# Tuning a nanobody against a bacterial RNA methyltransferase

The target is a bacterial RNA methyltransferase, possibly just one domain of it.

Target sequence: MVYDQNLELAIDGVCNRWRGLKKKSMFGGIGYLLNGNMAFGIWQDHLVVRCGPKPYQECLEKDHTRVFDVTGRVMKGWVMVAPAGWAKTATLKAWMEIGRSFAKTLPPK

Starting nanobody (numbered sequentially, like the target): QVQLQESGGGLVQPGGSLRLSCAASGTTVSKNNFGWYRQAPGKERELVASIYSFGGTSYAESVEGRFTISRDNVKNTLYLQMNSLKPEDTAMYYCRDYKSYSWGQGTQVTVSS

Predicted starting complex, target first:
């Protein structure tokens, strides 16, 4: 598979009642878009989180994170979370809420 | 330790063809996912093509139909066949191992009349 199906199932289980989310296949991954703005997603076995500019540095200081540079350049305000960082549902949901909260601040697309 | 070495770049006229190679060690081409990226002068590096361990491929819109990513599991090597080359394909081309996030050194492709 292009991406981790267990991560997809776990994300879907956390967000199945969240309104305004749309799952979209993307180049090499999956994006979850809140009113047209990506909140979080999947690249390989990593959770991708759009945390935004304010929490960015704090998010990068957390365990199991790395910069999101799959596009070829480092995307400020985005982090990737390795399997150890999303394996527990509570921690996965906390990351997803960070992305959801930032996407809510953006104009609908 | 993952090492990736690109080769096969060069100077070619518009409409020409090149095949890039990426020899890998410390990672297994048949078991992991890989990509080719490129960076033109003054531009940001961009993803061009990916190949997945299950055999699937994907391409950037700008190269679809012209470029083909492939692999030789015996030689542990990735390839990028580039056909119908255009001046805008001029760039340094890099392969990347998605497990380690390692880059190769790059190989220059120049498309010029």
């Amino acid at each position: 598979m292009v991406y981790d199906q267990n991560l997809e199932l776990a994300i879907d289980g956390v967000c199945n009642r969240w309104r305004g989310l749309k799952k979209k296949s993307m180049f090499g991954g999956i994006g979850y878009l809140l009113n047209g703005n990506m909140a979080f997603g999947i690249w390989q076995d990593h959770l991708v989180v759009r945390c935004g500019p304010k929490p960015y540095q704090e998010c990068l200081e957390k365990d199991h994170t790395r910069v999101f540079d799959v596009t070829g350049r480092v995307m400020k305000g985005w982090v990737m979370v390795a399997p150890a960082g999303w394996a527990k549902t509570a921690t996965l949901k906390a990351w997803m809420e960070i992305g959801r909260s930032f996407a809510k601040t953006l104009p609908p697309k | 330790q993952v090492q990736l070495q690109e080769s096969g770049g060069g100077l070619v006229q518009p409409g020409g063809s090149l095949r890039l190679s990426c020899a890998a060690s410390g990672t297994t081409v048949s078991k992991n996912n890989f990509g080719w990226y490129r960076q033109a002068p003054g531009k940001e590096r961009e993803l061009v093509a990916s190949i997945y361990s299950f055999g699937g491929t994907s391409y950037a819109e700008s190269v679809e139909g012209r470029f083909t990513i492939s692999r030789d599991n015996v030689k542990n090597t990735l390839y990028l066949q580039m056909n119908s080359l255009k001046p805008e394909d001029t760039a340094m081309y890099y392969c990347r191992d998605y497990k380690s996030y390692s880059w190769g050194q790059g190989t220059q492709v120049t498309v010029s009349s």

Nothing here is measured in a lab: the structures are computed, and each effect is called from a prediction model's assessment of the interface.

## The CDR2 region

Step 1 tries S50D, and computed binding goes down. The model cannot place the nanobody reliably with either serine or aspartate at this CDR2 position, so there are no contacts to explain the drop. Ser50 stays.

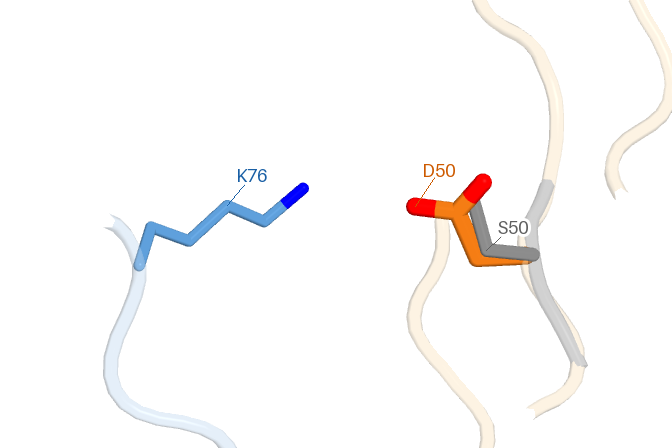
S50D near target Lys76, with the old binder laid onto the new pose; in close-ups the old side chain is gray, the new one orange and target residues blue. Each close-up shows one of several predicted models, with close polar atoms joined by dashes; some don't hold up in repeat predictions, and the text doesn't count them.

In step 2, S58P is predicted to boost binding. Where the serine version has no dependable placement, Pro58 rests against target Phe27. Proline's nonpolar ring is a good partner for an aromatic side chain, and it may also stiffen this end of CDR2. The swap is carried forward.

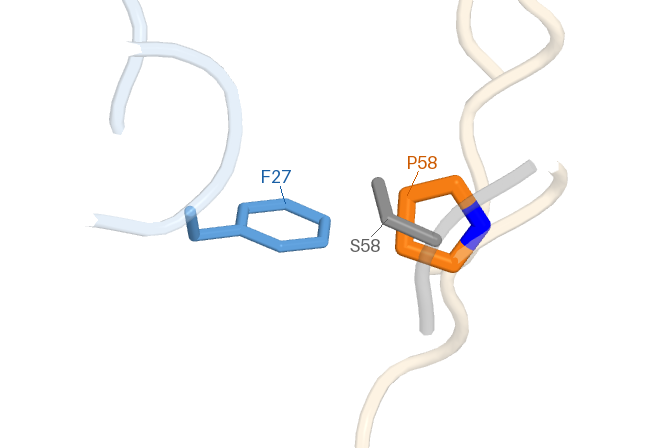
S58P beside target Phe27.

Step 3 adds F54N, which is predicted to be advantageous. Phe54 makes no consistent contact, whereas Asn54 sits against target Val2, and the binder's Tyr52 now reaches target Gly28. A smaller, polar residue may let the loop settle closer to the target's N-terminus. This becomes the best design so far.

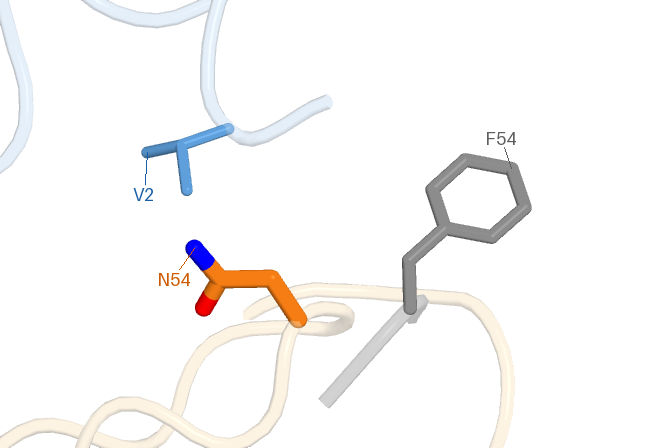
F54N beside target Val2.

With N54D in step 4, the nanobody is predicted to bind more weakly. Asp54 still touches target Val2, and the binder's Pro58 regains a contact with target Phe27 that had lapsed. Over in CDR3, however, Tyr98 leaves target Gln44 and Tyr101 loses its hydrogen bond to target His46. The two side chains have nearly the same shape, so the added charge or the lost amide donor is the likely cause. Asn54 stays.

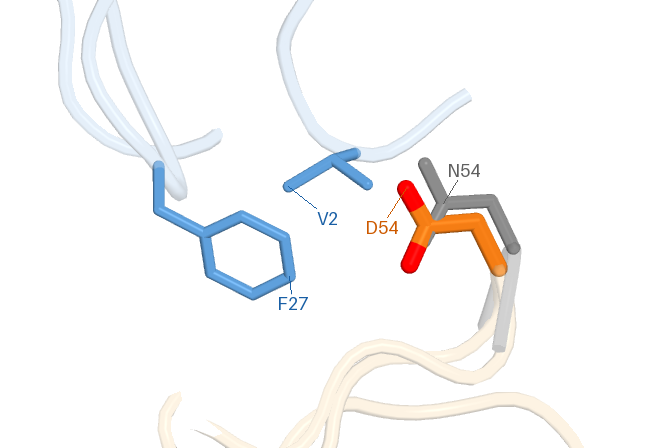
N54D with target Val2 and Phe27.

## CDR1 and the aromatic side chains

Step 5 tests N33T in CDR1, and computed binding falls sharply. Asn33 hydrogen-bonds to target Gln44, while the threonine variant has no reliable binding mode. Threonine can form hydrogen bonds too, but it is shorter and branches near the backbone, so it probably cannot reproduce the amide's geometry. The swap is dropped.

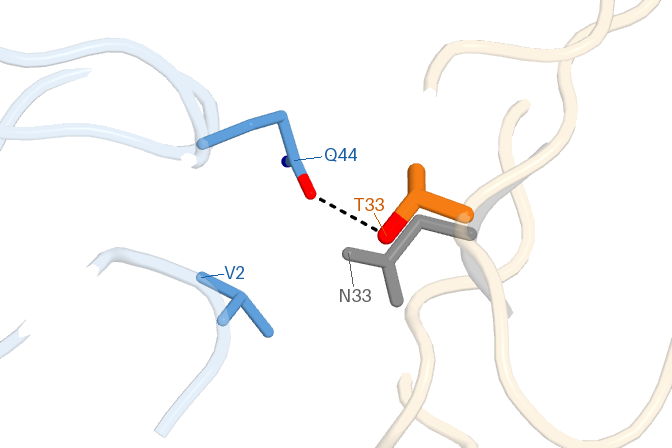
N33T with target Val2 and Gln44.

Step 6 combines N33Y, Y52F, Y98H and Y101M, and the set is predicted to be very damaging. Beforehand, Asn33 bonds to target Gln44, Tyr52 lies on target Val2 and Gly28, and Tyr98 lies on target Trp43 and Gln44. Tyr101 covers target Trp43, His46, Arg66 and Met80, with a hydrogen bond to the histidine. Afterwards the model cannot dock the nanobody with any certainty. Losing Asn33 could be enough, but the blame cannot be divided among four swaps, and none is kept.

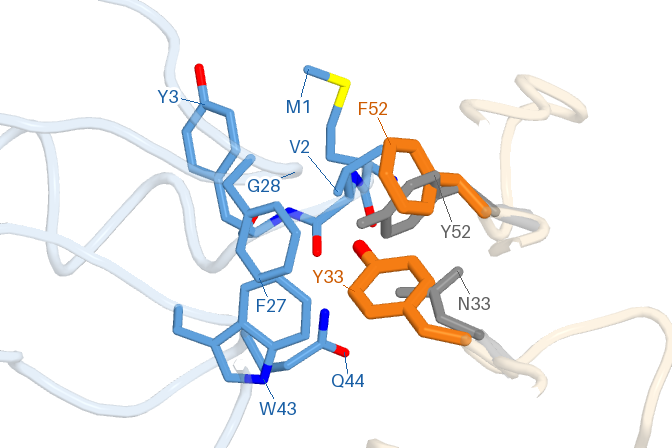
Y52F and N33Y laid onto the earlier pose, near target Val2, Gly28, Trp43 and Gln44.

Step 7 pairs S50D with Y59F, and computed binding goes up. Both CDR2 positions go from no consistent contact to grazing target Phe27. Elsewhere, Asn33 packs against target Gln44 and Pro58 against target Phe27, while three packing contacts go: Tyr52 with target Gly28, Tyr98 with target Gln44, and Tyr101 with target His46.

That trade does not clearly explain the gain, and neither swap can take the credit alone. Both are kept, including the S50D that was unfavorable by itself in the starting sequence.

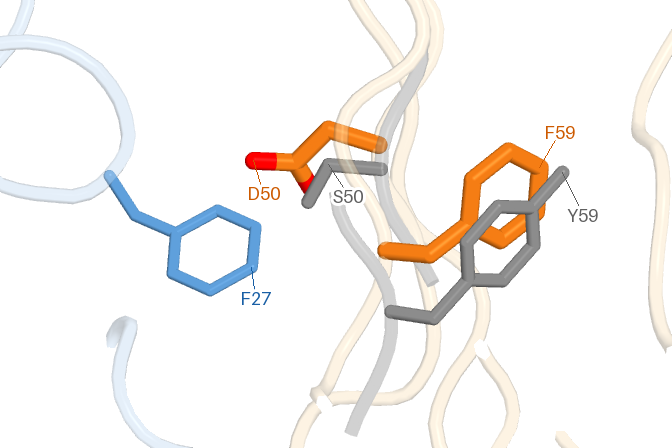
S50D and Y59F near target Phe27.

Y98F, in step 8, is predicted to diminish binding greatly. Tyr98 in CDR3 leans on target Trp43, and with phenylalanine there the docking becomes uncertain. Only a hydroxyl has gone, which suggests that the ring alone is not enough. The modelled contacts show no hydrogen bond from that hydroxyl, so its role is unexplained. Tyr98 stays.

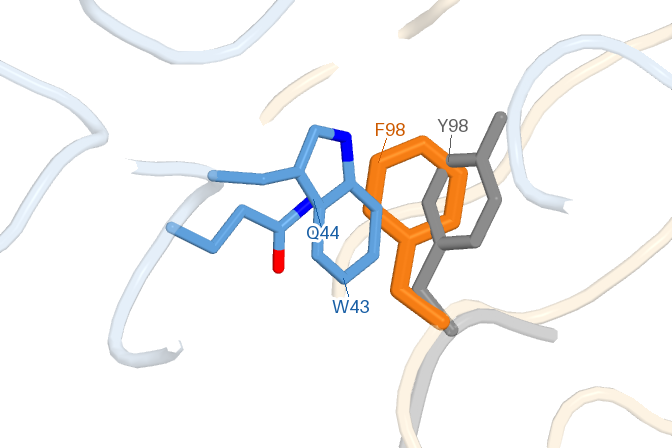
Y98F laid onto the earlier pose, beside target Trp43 and Gln44.

Step 9 makes Y52T, G56A, F59Y and Y101W together, and the result is predicted to bind more tightly. In CDR2, Thr52 keeps the tyrosine's contact with target Val2 but gives up its hydrogen bond to the backbone of target Gly28. Ala56 reaches target Val2, where glycine had no regular contact, and so does Pro58. Position 59, back to tyrosine, still only brushes target Phe27.

In CDR3, Trp101 keeps the tyrosine's contacts with target Trp43, Arg66 and Met80 and adds target His46. A broader ring for this patch and small side chains gathered around the valine are both plausible gains, but the step cannot separate them. All four are carried forward.

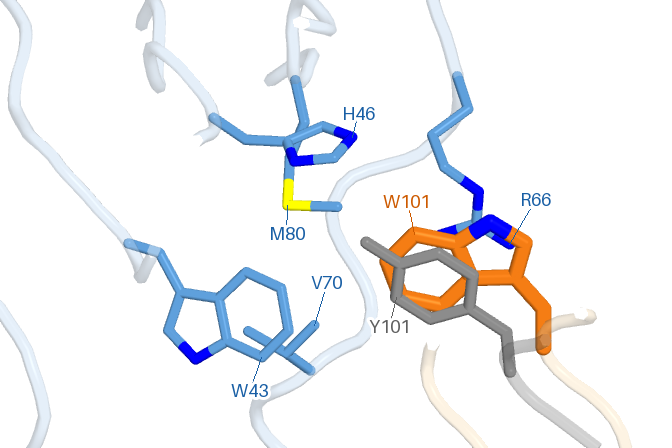
Y101W among target Trp43, His46, Arg66, Val70 and Met80.

## Polar contacts and packing across the three loops

For step 10, N54Q with R96H, computed binding drops steeply. Asn54 hydrogen-bonds to the backbone of target Met1. Arg96 in CDR3 forms a salt bridge with target Asp69 and bonds to its backbone, despite the like charge of target Arg66 nearby. The variant has no trustworthy placement. Glutamine may overshoot its partner, and histidine is shorter than arginine and mostly neutral, so either could be responsible. Neither is kept.

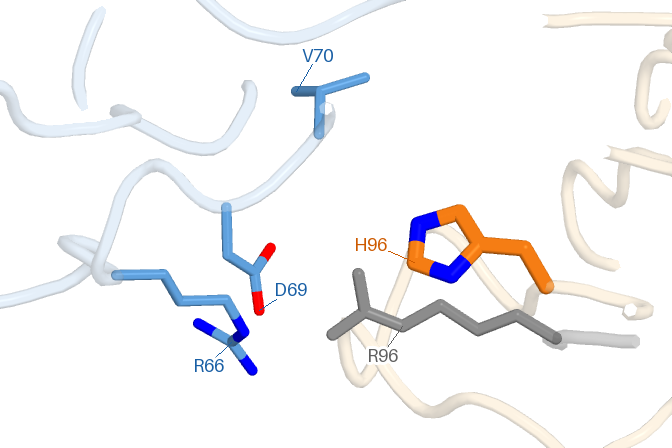
R96H near target Arg66, Asp69 and Val70.

Step 11 brings in N33G and T52L, a pair predicted to be severely damaging. Asn33 both bonds to and packs against target Gln44, and Thr52 touches target Val2; after the swaps, the model finds no convincing fit. Glycine removes the amide altogether, which matches the result of N33T, though a cost from leucine cannot be excluded. Both are dropped.

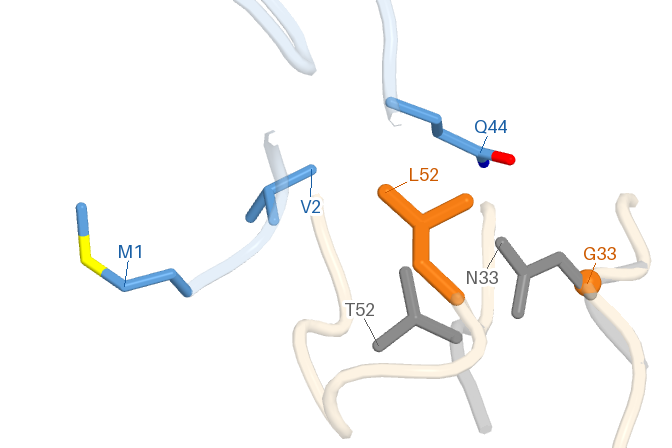
T52L and N33G laid onto the earlier pose, with target Met1, Val2 and Gln44.

Step 12 is P58A, and computed binding goes down. Pro58 spans target Val2 and Phe27, while alanine reaches only the phenylalanine. Tyr98 picks up target Gln44, but Asn54 loses its bond to target Met1 and Trp101 comes off target Met80. Proline seems to supply both extra packing surface and a backbone shape that helps seat the nanobody, and it stays.

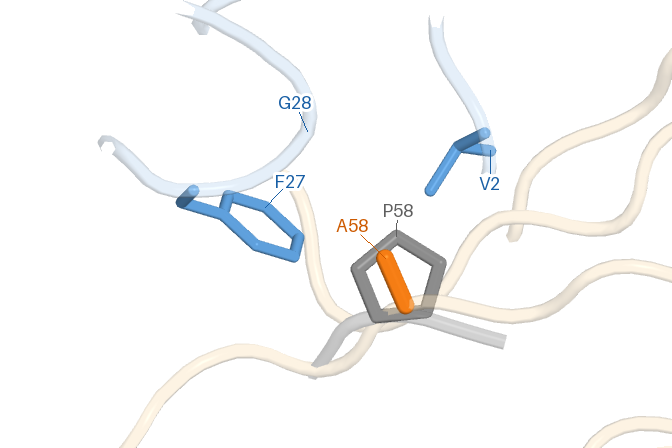
P58A with target Val2, Phe27 and Gly28.

Y59V, in step 13, is predicted to be tolerated, with essentially no change. Valine skims target Phe27 just as tyrosine does, so the aromatic ring appears to add little at this edge of the interface. The best design so far keeps Tyr59.

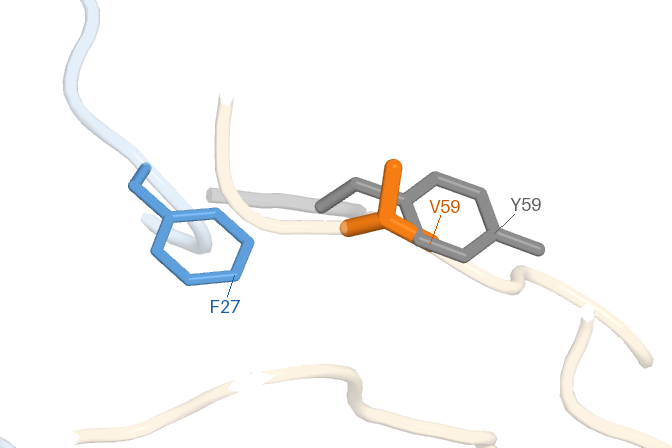
Y59V near target Phe27.

Step 14 combines P58F and Y98V, and the nanobody is predicted to bind far more weakly. Pro58 on target Val2 and Phe27, and Tyr98 on target Trp43, give way to an uncertain docking. Each position has already proved sensitive to a single swap, so either or both could account for this. The pair is discarded.

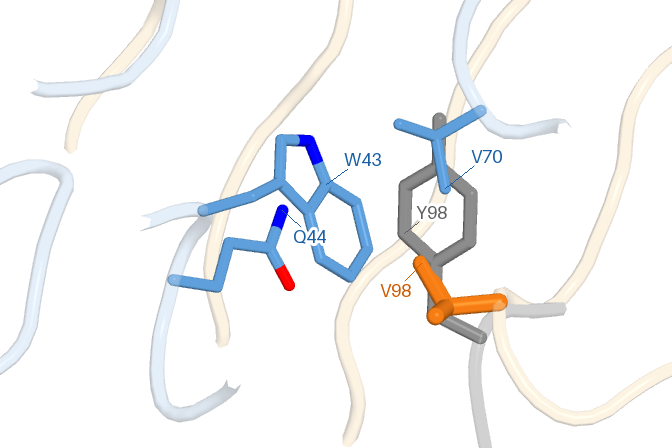
Y98V laid onto the earlier pose, near target Trp43, Gln44 and Val70.

In step 15, N33H and W101E send computed binding down a long way. They replace the amide bonded to target Gln44 and the ring lying across target Trp43, His46, Arg66 and Met80, and no reliable complex emerges. Glutamate could in principle pair with the arginine, but it offers little surface to the rest of that patch. Because Asn33 changes too, its own cost is unknown. Neither swap is kept.

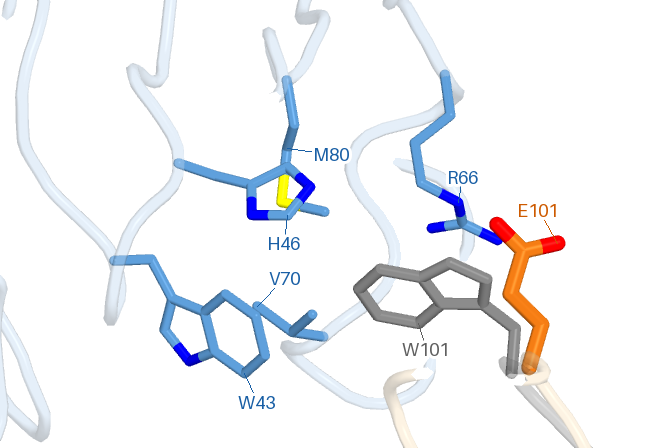
W101E laid onto the earlier pose, among target Trp43, His46, Arg66, Val70 and Met80.

## Position 96 in CDR3 and position 59 in CDR2

Step 16 tries R96M alone, and it is predicted to diminish binding sharply. The salt bridge and backbone hydrogen bond to target Asp69 disappear, Met96 finds no lasting contact, and the nanobody shifts. Its framework residue Tyr37 moves from target Val70 to target Trp43, its Glu44 meets target Thr71, and Asn33 stops packing on target Gln44.

Methionine is long and flexible like arginine but uncharged. The links to target Asp69 therefore appear to hold the nanobody in position and to outweigh any repulsion from target Arg66. Arg96 stays.

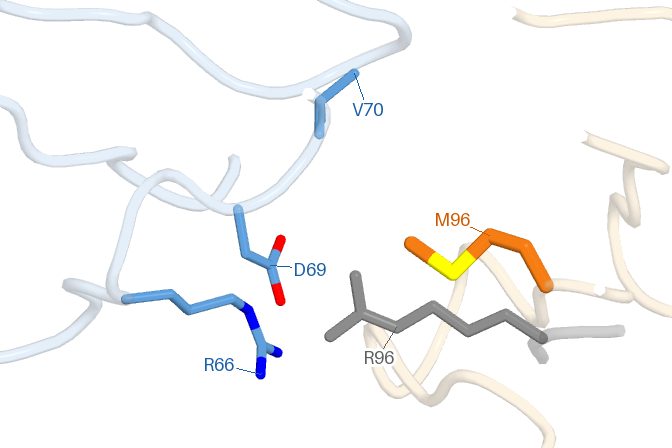
R96M near target Arg66, Asp69 and Val70.

With Y59L in step 17, computed binding holds about level. Leucine, like tyrosine, makes only glancing contact with target Phe27, and a new contact between Tyr98 and target Gln44 brings no clear benefit. Tyr59 is retained.

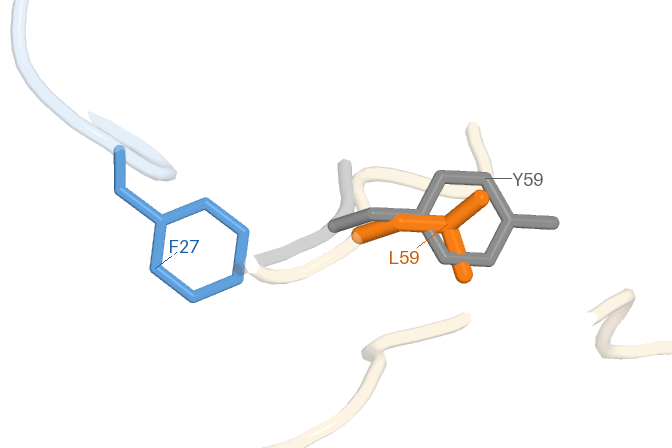
Y59L near target Phe27.

Step 18 pairs Y59I with R96K and is predicted to be highly damaging. Tyr59 only grazes target Phe27, while Arg96 grips target Asp69 by both side chain and backbone; the variant cannot be placed reliably. Since valine and leucine are tolerated at 59, lysine is the likelier cause, though it is not tested alone. It keeps the charge but lacks arginine's flat group of several hydrogen-bond donors. Both swaps are dropped.

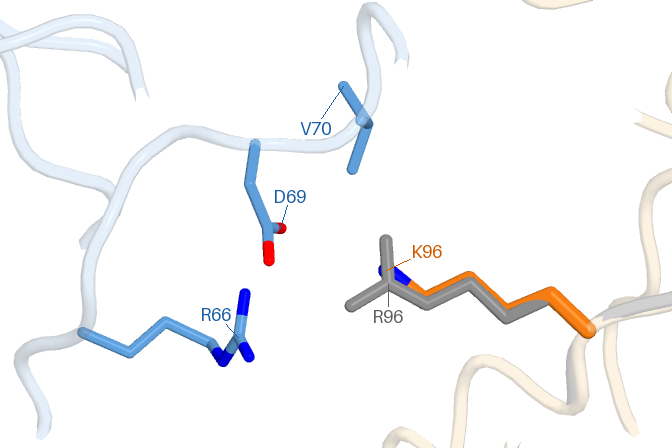
R96K laid onto the earlier pose, near target Arg66, Asp69 and Val70.

## The whole interface

The best design overall comes from step 9 and carries S50D, Y52T, F54N, G56A, S58P and Y101W. It is predicted to bind far more tightly than the start, with a confidently modelled interface.

Final sequence: QVQLQESGGGLVQPGGSLRLSCAASGTTVSKNNFGWYRQAPGKERELVADITSNGATPYAESVEGRFTISRDNVKNTLYLQMNSLKPEDTAMYYCRDYKSWSWGQGTQVTVSS

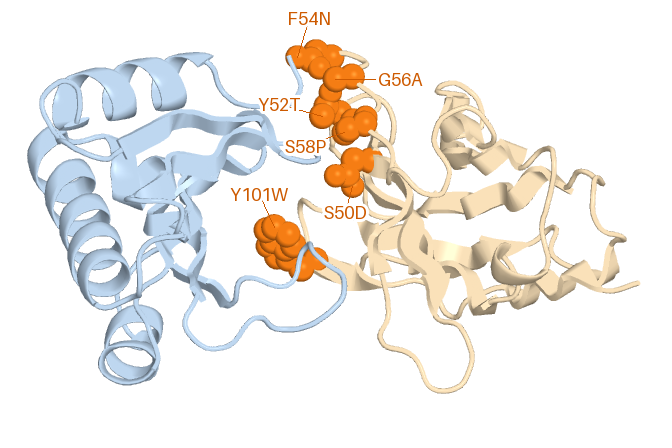
The final complex, with the target pale blue, the binder pale orange and side chains that differ from the start as orange spheres.

The predictions favor three binder residues that each resist a single swap especially strongly: an arginine at 96 for target Asp69, an asparagine at 33 for target Gln44, and a tyrosine at 98 against target Trp43. They also favor a large aromatic at 101 across target Trp43, His46, Arg66 and Met80, although that position is only changed alongside others.

In CDR2, the modelled preference is for proline at 58, bridging target Val2 and Phe27, and neutral asparagine at 54, bonding to the backbone of target Met1. Small Thr52 and Ala56 complete the packing around target Val2, but their separate value is unknown, as is that of Asp50. Position 59 accepts tyrosine, valine or leucine about equally.

The unchanged framework also contributes modelled contacts. Tyr37 bonds to the backbone of target Val70, Glu44 forms a salt bridge with target Arg73, Arg45 lies on target Gly72, and Leu47 touches target Phe27 and pairs backbones with target Thr71.

The predictions argue against aspartate at 54, trimming Pro58 to alanine, and replacing Asn33, Arg96 or Tyr98, even with a side chain that looks like a close relative.